# Substitutions in a minibinder against an Aliarcobacter butzleri mobilisation domain protein

The binder covered a long surface formed by two helical stretches of the target and the loop between them, where nonpolar side chains lay among charged and polar ones. The target was a bacterial mobilisation domain-containing protein from Aliarcobacter butzleri, possibly a single domain of it. All structures and outcomes described here were predicted by computation, and none was measured.

Target sequence: MEKRFKRIMFWVDRETFENLEKQRKLSKVSTTNASYLRNLINTRAKNKDLKLISKRMQLNSEVLLDMYGIATNINQIAHALNRDSFHKFDEEKFYEKTEVLTKEVQEIIIELKTQNSYLKGLL

Starting binder sequence: MEEKRREIDKKYIIMDLRRLKRIFERLDNPEGAEEADKAIERAKNADSKDDLDEIVDEVIAFIRKLRKLIMSEI

Folding the sequences together gives this model.
């Protein structure tokens, strides 16, 4: 038998009540609104992973901003080389390095976006 | 003209190194942040194409180190 400790009572407007019943019925886990709310609250209280997931998504987003900045700067250097016969002897070598840099930066950007998409699905 | 362009390229490289330093700090990698600081000072003192070429190689190495750090976090 479950032990009852305190009863909580509050009024909800019609929209809130209809949303609650809709979400409960879609979950197919709880037959009463009270049981659904208890489960929802207890799941959130026990899930320290939500804090870690949110913190990691924020970290990834901050790194992404800096990676976009790096990608933009590489593009500016590459455009300058393309418009001007800057150093014919060294131009091919320097251009090859900007291509390597662009590839590595884009792979990091893709990975960070993939991680955040996966993490967002866990919330 | 060429000196002005070299100074513009130097500025962009220094901006990227500062971004890398900040990223290493966010990832709690003080070793990478310190190495980025050293590279910033070398970039400020760069006088030749060979100097800039070496610094670009360092940037590539930093990016590869960063990629390894990010891949290991999941």

The 74-residue binder met this surface mainly through its first and third helices. Each variant was made from, and compared with, the best design so far, called the incumbent. All substitutions were in the binder.

## I8F+K49F+D53A

In the I8F+K49F+D53A variant, predicted recognition of the target was better. On the first helix, Phe8 reached target Gln76 and Ala80, where isoleucine had made no stable contact. On the third, Phe49 lay against target Glu91 and Phe94, whereas lysine had only grazed Asp90. Ala53 gave up a salt bridge to target Lys97 but met Phe94. Added nonpolar burial plausibly outweighed the lost ion pair, although no substitution was isolated. This variant became the incumbent.

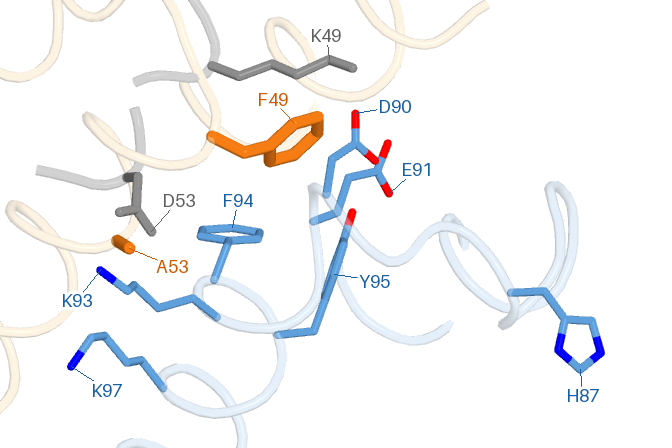
K49F and D53A near target Glu91, Phe94 and Lys97, with old side chains gray, new ones orange and target residues blue. Only one of the repeated predictions is pictured each time, with dashes for its possible hydrogen bonds; the text counts only contacts that most of the models share.

## D9S+Y12K+D50K+I70V

For D9S+Y12K+D50K+I70V, the interface was predicted to bind better. Ser9 stayed against target Ile77 and Phe94, losing a hydrogen bond to Tyr95 but removing a charge from nonpolar surroundings. Lys12 formed a hydrogen bond to target Gln76 that tyrosine had lacked, and Lys50 reached the oppositely charged target Asp90. Val70 kept target Leu112 but left Ile108. Better-matched polarity may explain the gain, and all four substitutions entered the incumbent.

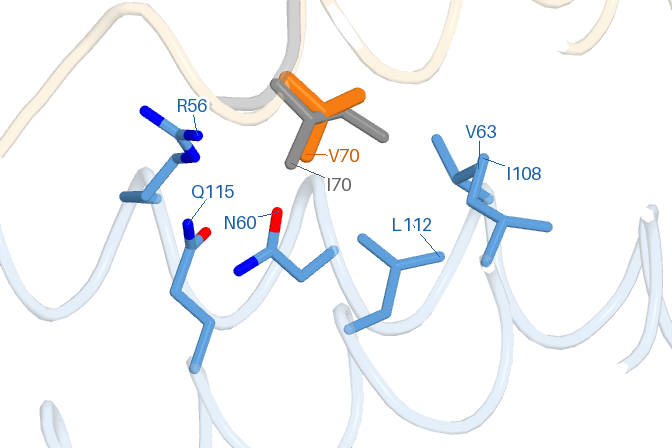
I70V with target Arg56, Ile108 and Leu112.

## F8N+K50Y+I63W

Predicted binding after F8N+K50Y+I63W deteriorated sharply. Asn8 abandoned target Gln76, Ile77 and Ala80, while Tyr50 added target Phe89 and Lys93. On the third helix, Trp63 extended beyond isoleucine's contacts to target Ile70, Leu101 and Ile108, but nearby binder Arg67 lost its salt bridges. The bulky indole may have crowded this central site. The incumbent was retained.

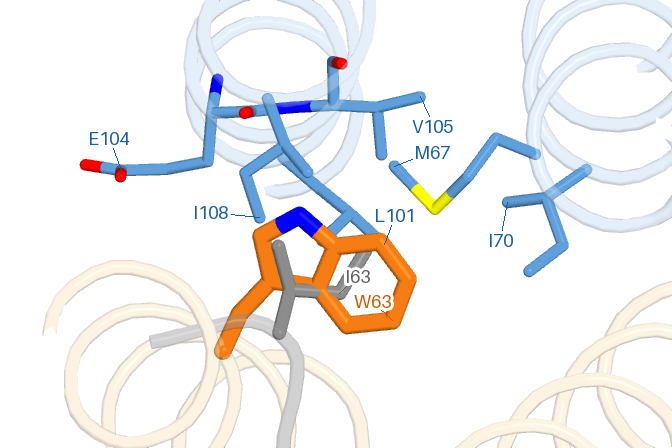
I63W among target Met67, Ile70, Leu101, Val105 and Ile108.

## D16F+V56Y+V70Y+E73V

In the D16F+V56Y+V70Y+E73V variant, modelled recognition was poorer. Phe16, midway along the first helix, reached target Ile74 and Leu101 but forfeited aspartate's hydrogen bond to Asn73. Tyr56 added a hydrogen bond to target Thr98, Tyr70 reached target Leu59, and Val73 lost a marginal contact. Binder Lys12 and Leu20 each lost a partner, suggesting that the larger rings disturbed the fit. None was kept.

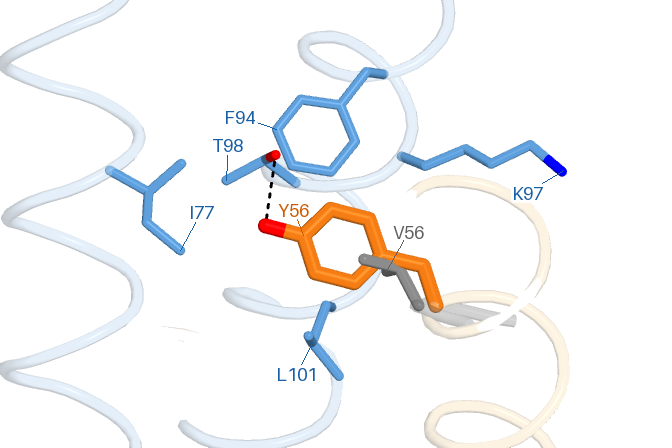
V56Y beside target Phe94, Lys97, Thr98 and Leu101.

## F8Y+D16F+L52D+A53P

For F8Y+D16F+L52D+A53P, the interface was expected to bind far worse. Tyr8 had no stable partner, and Phe16 again lacked the hydrogen bond to target Asn73. Asp52 and Pro53 both withdrew from target Phe94, which leucine and alanine had covered. A carboxylate suits an aromatic patch poorly, and proline may have distorted the third helix. The incumbent stood.

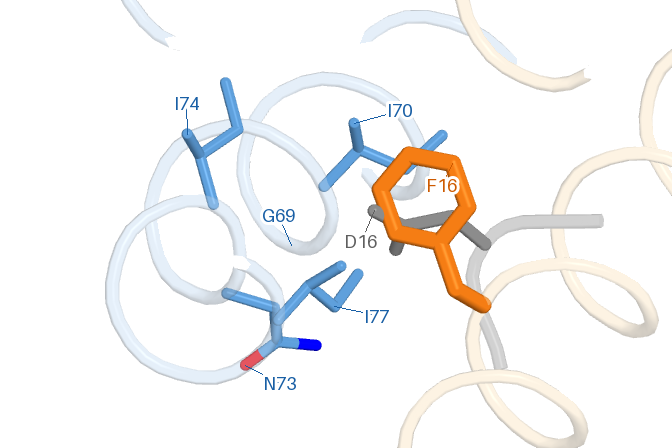
D16F near target Ile70, Asn73 and Ile77.

## M15S+L52F+A53V+I60P

Computed binding after M15S+L52F+A53V+I60P deteriorated. Ser15, like methionine, only brushed target Asn73, while Phe52 and Val53 preserved contact with target Phe94. Pro60 retained target Leu101 but lost Val100 and Glu104. Because proline lacks the amide hydrogen needed within a helix, it was the likeliest cause. The variant was discarded.

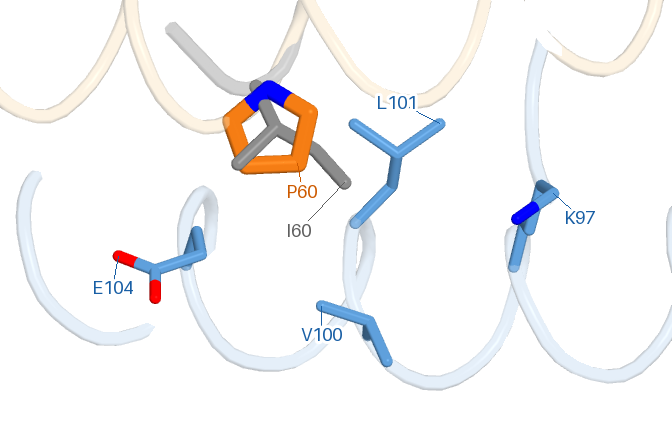
I60P opposite target Val100, Leu101 and Glu104.

## V59Y+M71N+I74M

In the V59Y+M71N+I74M variant, predicted recognition was essentially intact. Tyr59 kept target Leu101 and added Ile70. Near the binder's C terminus, Asn71 replaced glancing contacts with hydrogen bonds to target Glu111 and Gln115, while Met74 left target Leu119 and loosened from Arg56. Such peripheral bonds may gain little over bonds to water. The incumbent was unchanged.

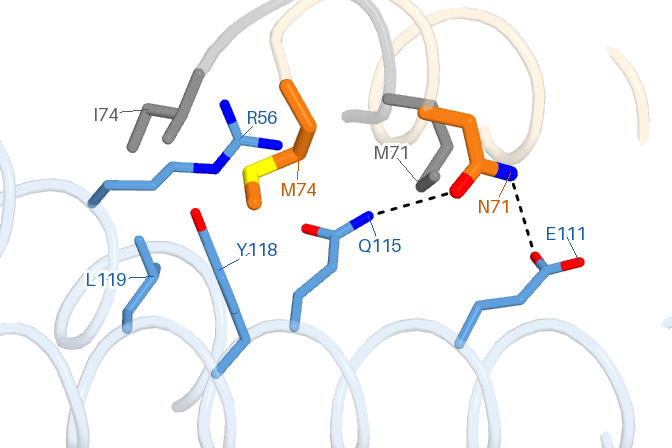
I74M and M71N near target Arg56, Glu111, Gln115 and Leu119.

## M15Q+R19S+R67L

For M15Q+R19S+R67L, the modelled interface bound about as well. Gln15 gained a hydrogen bond to target Asn73, and Ser19 kept target Asp66 while exchanging Gly69 for Ile70. On the third helix, Leu67 traded salt bridges to target Glu104 and Glu111 for contact with Glu107 and Glu111, still touching Ile108. Those ion pairs therefore seemed replaceable. Nothing was carried forward.

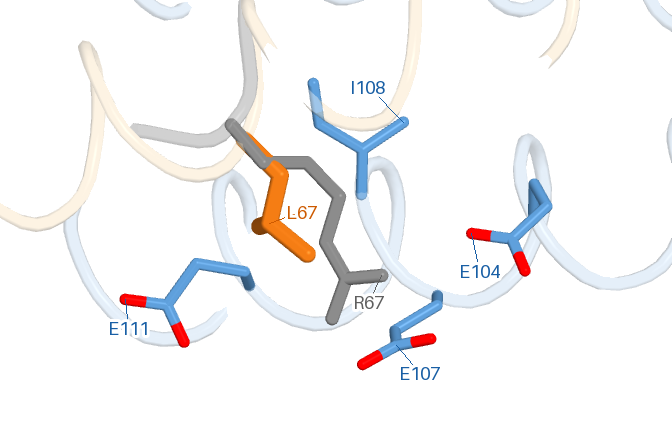
R67L with target Glu104, Glu107, Ile108 and Glu111.

## S9L+K12L+D16L+D57W

Binding after S9L+K12L+D16L+D57W was predicted to deteriorate. Leu9 lost target Phe94, and Leu12 and Leu16 could not form their predecessors' hydrogen bonds to target Gln76 and Asn73. Trp57 exchanged the salt bridge to target Lys97 for contact with Phe94. Removing these polar partners together probably suited this mixed surface poorly. The incumbent remained.

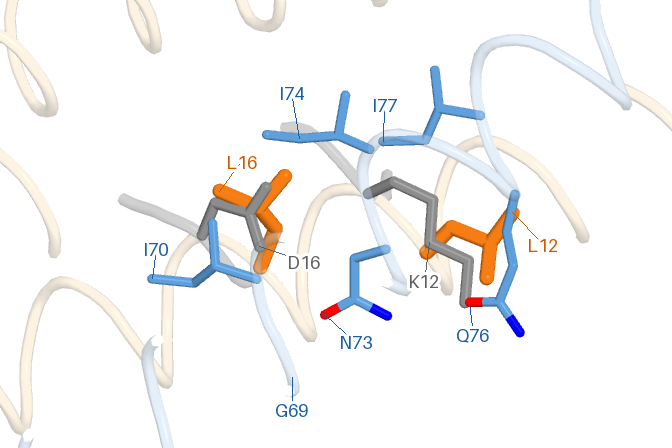
D16L and K12L facing target Ile70, Asn73, Gln76 and Ile77.

## R5T+R26Q+L27Q+E73F

In the R5T+R26Q+L27Q+E73F variant, computed recognition was largely intact. Near the binder's N terminus, Thr5 replaced salt bridges to target Asp84 and Glu91 with a hydrogen bond to Asp84. Gln26 lost the salt bridge to target Glu62. Gln27 left target Leu59 to hydrogen-bond with Arg56, which Phe73 also met. New contacts may have offset the losses at both ends of the interface. The variant was not adopted.

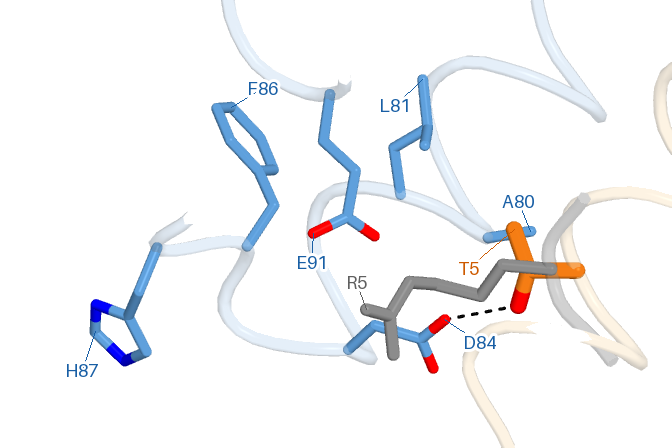
R5T beside target Ala80, Leu81, Asp84 and Glu91.

## F8Q+R64L+L66G

For F8Q+R64L+L66G, the interface was predicted to bind worse. Gln8 lost the ring's contacts, and Leu64 surrendered a salt bridge to target Glu104. Gly66 vacated the space leucine had filled against target Met67 and Ile108. Glycine could both leave a nonpolar gap and weaken the third helix, although its share of the loss was unresolved. The incumbent was kept.

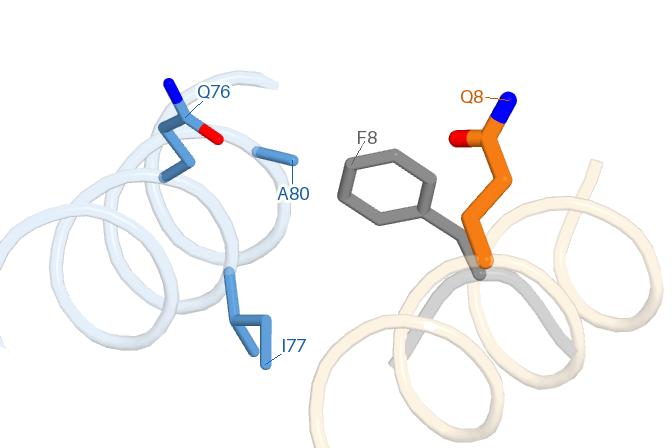
F8Q opposite target Gln76, Ile77 and Ala80.

## F8Y+R26K+D57S

Predicted binding after F8Y+R26K+D57S remained comparable. Tyr8 this time rested against target Gln76 and Ala80, so tyrosine alone was unlikely to explain the earlier sharp decline. Lys26 preserved the salt bridge to target Glu62, and Ser57 held target Lys97 through a hydrogen bond instead of an ion pair. These conservative exchanges did not displace the incumbent.

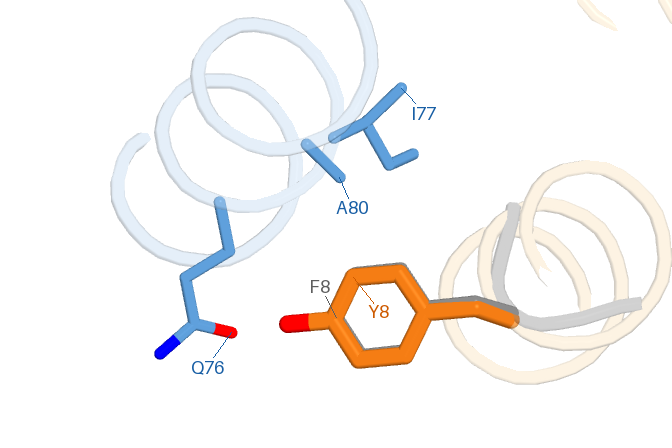
F8Y with target Gln76, Ile77 and Ala80.

## M1S+D16I+F49Y+M71E

In the M1S+D16I+F49Y+M71E variant, recognition was predicted to stay about the same. Ser1 remained marginal, and Tyr49 reproduced phenylalanine's contacts, including target Leu81 and Phe94. Ile16 touched target Ile70 and Asn73 without aspartate's hydrogen bond, suggesting that this bond was not essential. Glu71 approached the like-charged target Glu111 without evident net cost. The incumbent stood.

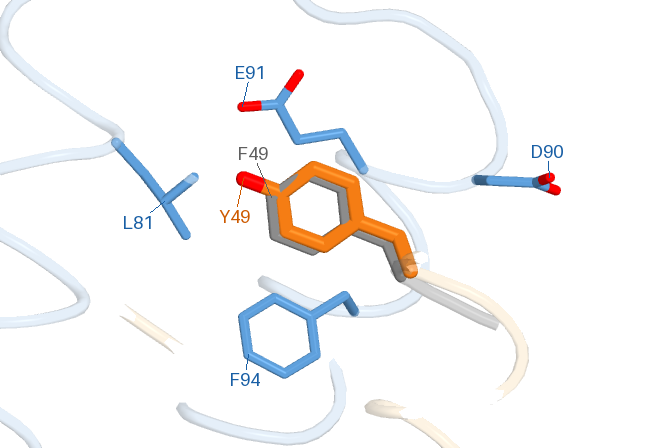
F49Y among target Leu81, Asp90, Glu91 and Phe94.

## R5N+K12E+D16K+K50L

For R5N+K12E+D16K+K50L, the computed interface bound worse. Asn5 lost both of arginine's salt bridges, and Leu50 left target Asp90. Glu12 hydrogen-bonded to target Asn73 instead of Gln76, while Lys16 bonded to the backbone of target Ile70 and Thr72. Lost charge pairing near the target's acidic residues, or a long cation beside its isoleucines, may have contributed. None was retained.

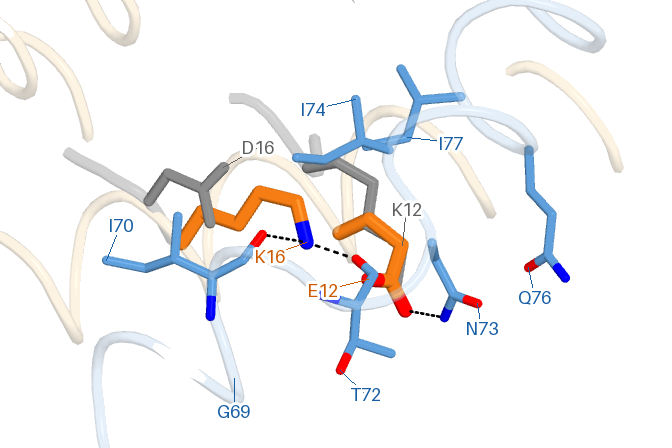
D16K and K12E near target Ile70, Thr72, Asn73 and Gln76.

## K12R+I23V+I63M

Modelled binding after K12R+I23V+I63M remained comparable. Arg12 kept the hydrogen bond to target Gln76, and Val23 still met target Val63 and Asp66. Met63 reached the same residues as tryptophan had, and binder Arg67 again lost its salt bridges. Contacts alone thus did not explain the different outcomes, though flexible methionine may have fitted more easily. The incumbent was unchanged.

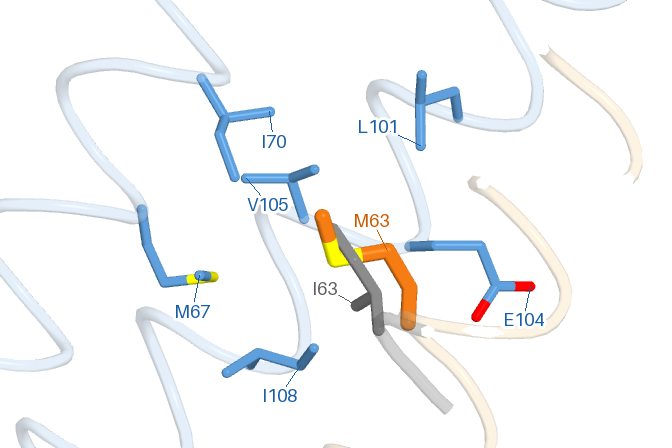
I63M among target Met67, Ile70, Leu101, Val105 and Ile108.

## R5F+F8Q+I23V+I74Y

In the R5F+F8Q+I23V+I74Y variant, predicted recognition was broadly intact. Phe5 exchanged salt bridges for nonpolar contact with target Ala80 and Phe86, keeping Leu81. Gln8 and Tyr74 lost their predecessors' contacts, while Val23 kept isoleucine's. Either the new ring compensated or Phe8 mattered less than its contacts implied. The variant was not carried forward.

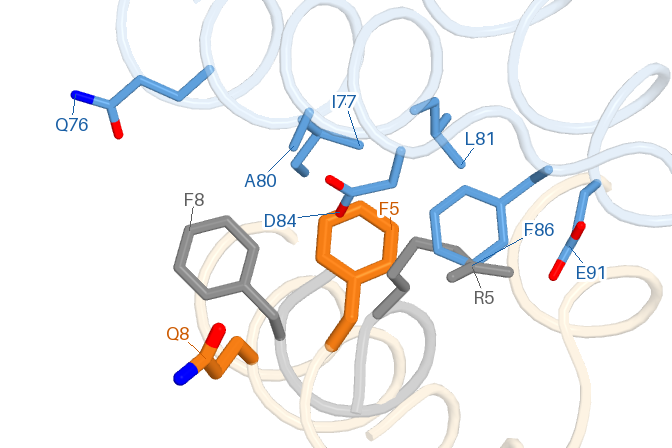
R5F and F8Q near target Gln76, Ala80, Leu81 and Phe86.

## D16K+R26F+I63V+R67P

For D16K+R26F+I63V+R67P, the interface was expected to bind worse. Lys16 again left target Asn73 for Ile70 and Thr72, and Phe26 lost the salt bridge to target Glu62. Val63 no longer reached target Met67 or Glu104, and Pro67 retained only target Ile108. Since leucine had been tolerated at binder position 67, helix distortion was more plausible there than lost charge. The incumbent was retained.

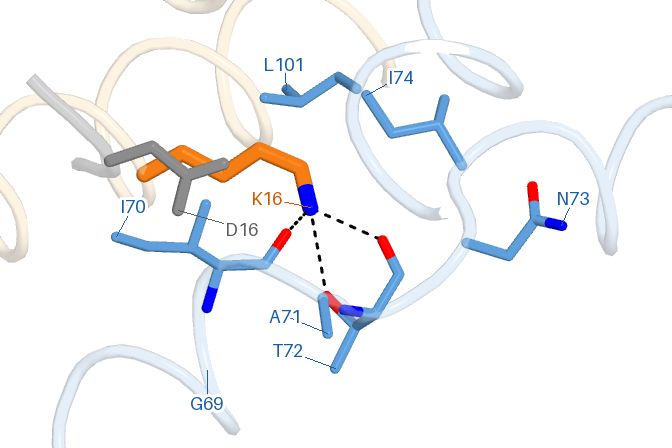
D16K beside target Ile70, Thr72, Asn73 and Ile74.

## Final design

The best design carried I8F+D9S+Y12K+K49F+D50K+D53A+I70V. It was predicted to bind far better than the starting binder, with a confidently modelled interface.

Final binder sequence: MEEKRREFSKKKIIMDLRRLKRIFERLDNPEGAEEADKAIERAKNADSFKDLAEIVDEVIAFIRKLRKLVMSEI

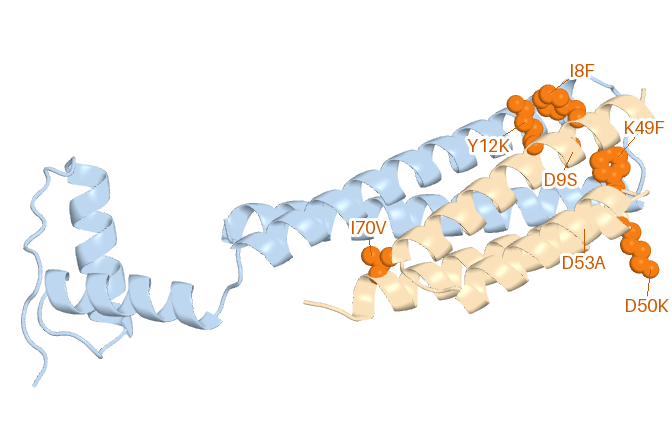
The final complex, with the target pale blue, the binder pale orange and side chains differing from the start as orange spheres.

## What the predictions favored

The predictions favored a nonpolar center with polar partners alongside, although substitutions were always grouped and individual roles remain inferences. On the binder's third helix, an aromatic residue at 49, with Leu52 and Ala53, covered target Phe94. Medium-sized nonpolar side chains at binder positions 56, 60, 63 and 66 followed target Leu101, Val105, Met67 and Ile108.

On the binder's first helix, the favored arrangement was a small residue at 9, lysine or arginine at 12 for target Gln76, and aspartate at 16 for target Asn73, with isoleucine also tolerated there. A ring at binder position 8 covered target Ala80 but was not indispensable. Binder Lys50 suited target Asp90, whereas the salt bridges from positions 5, 26, 57 and 67 and the C-terminal contacts appeared replaceable.

The predictions disfavored variants with proline or glycine in the binder's third helix, aspartate at 52, tryptophan at 63, phenylalanine or lysine at 16, or several polar partners replaced by nonpolar residues at once. Larger side chains often touched more of the target without improving predicted binding.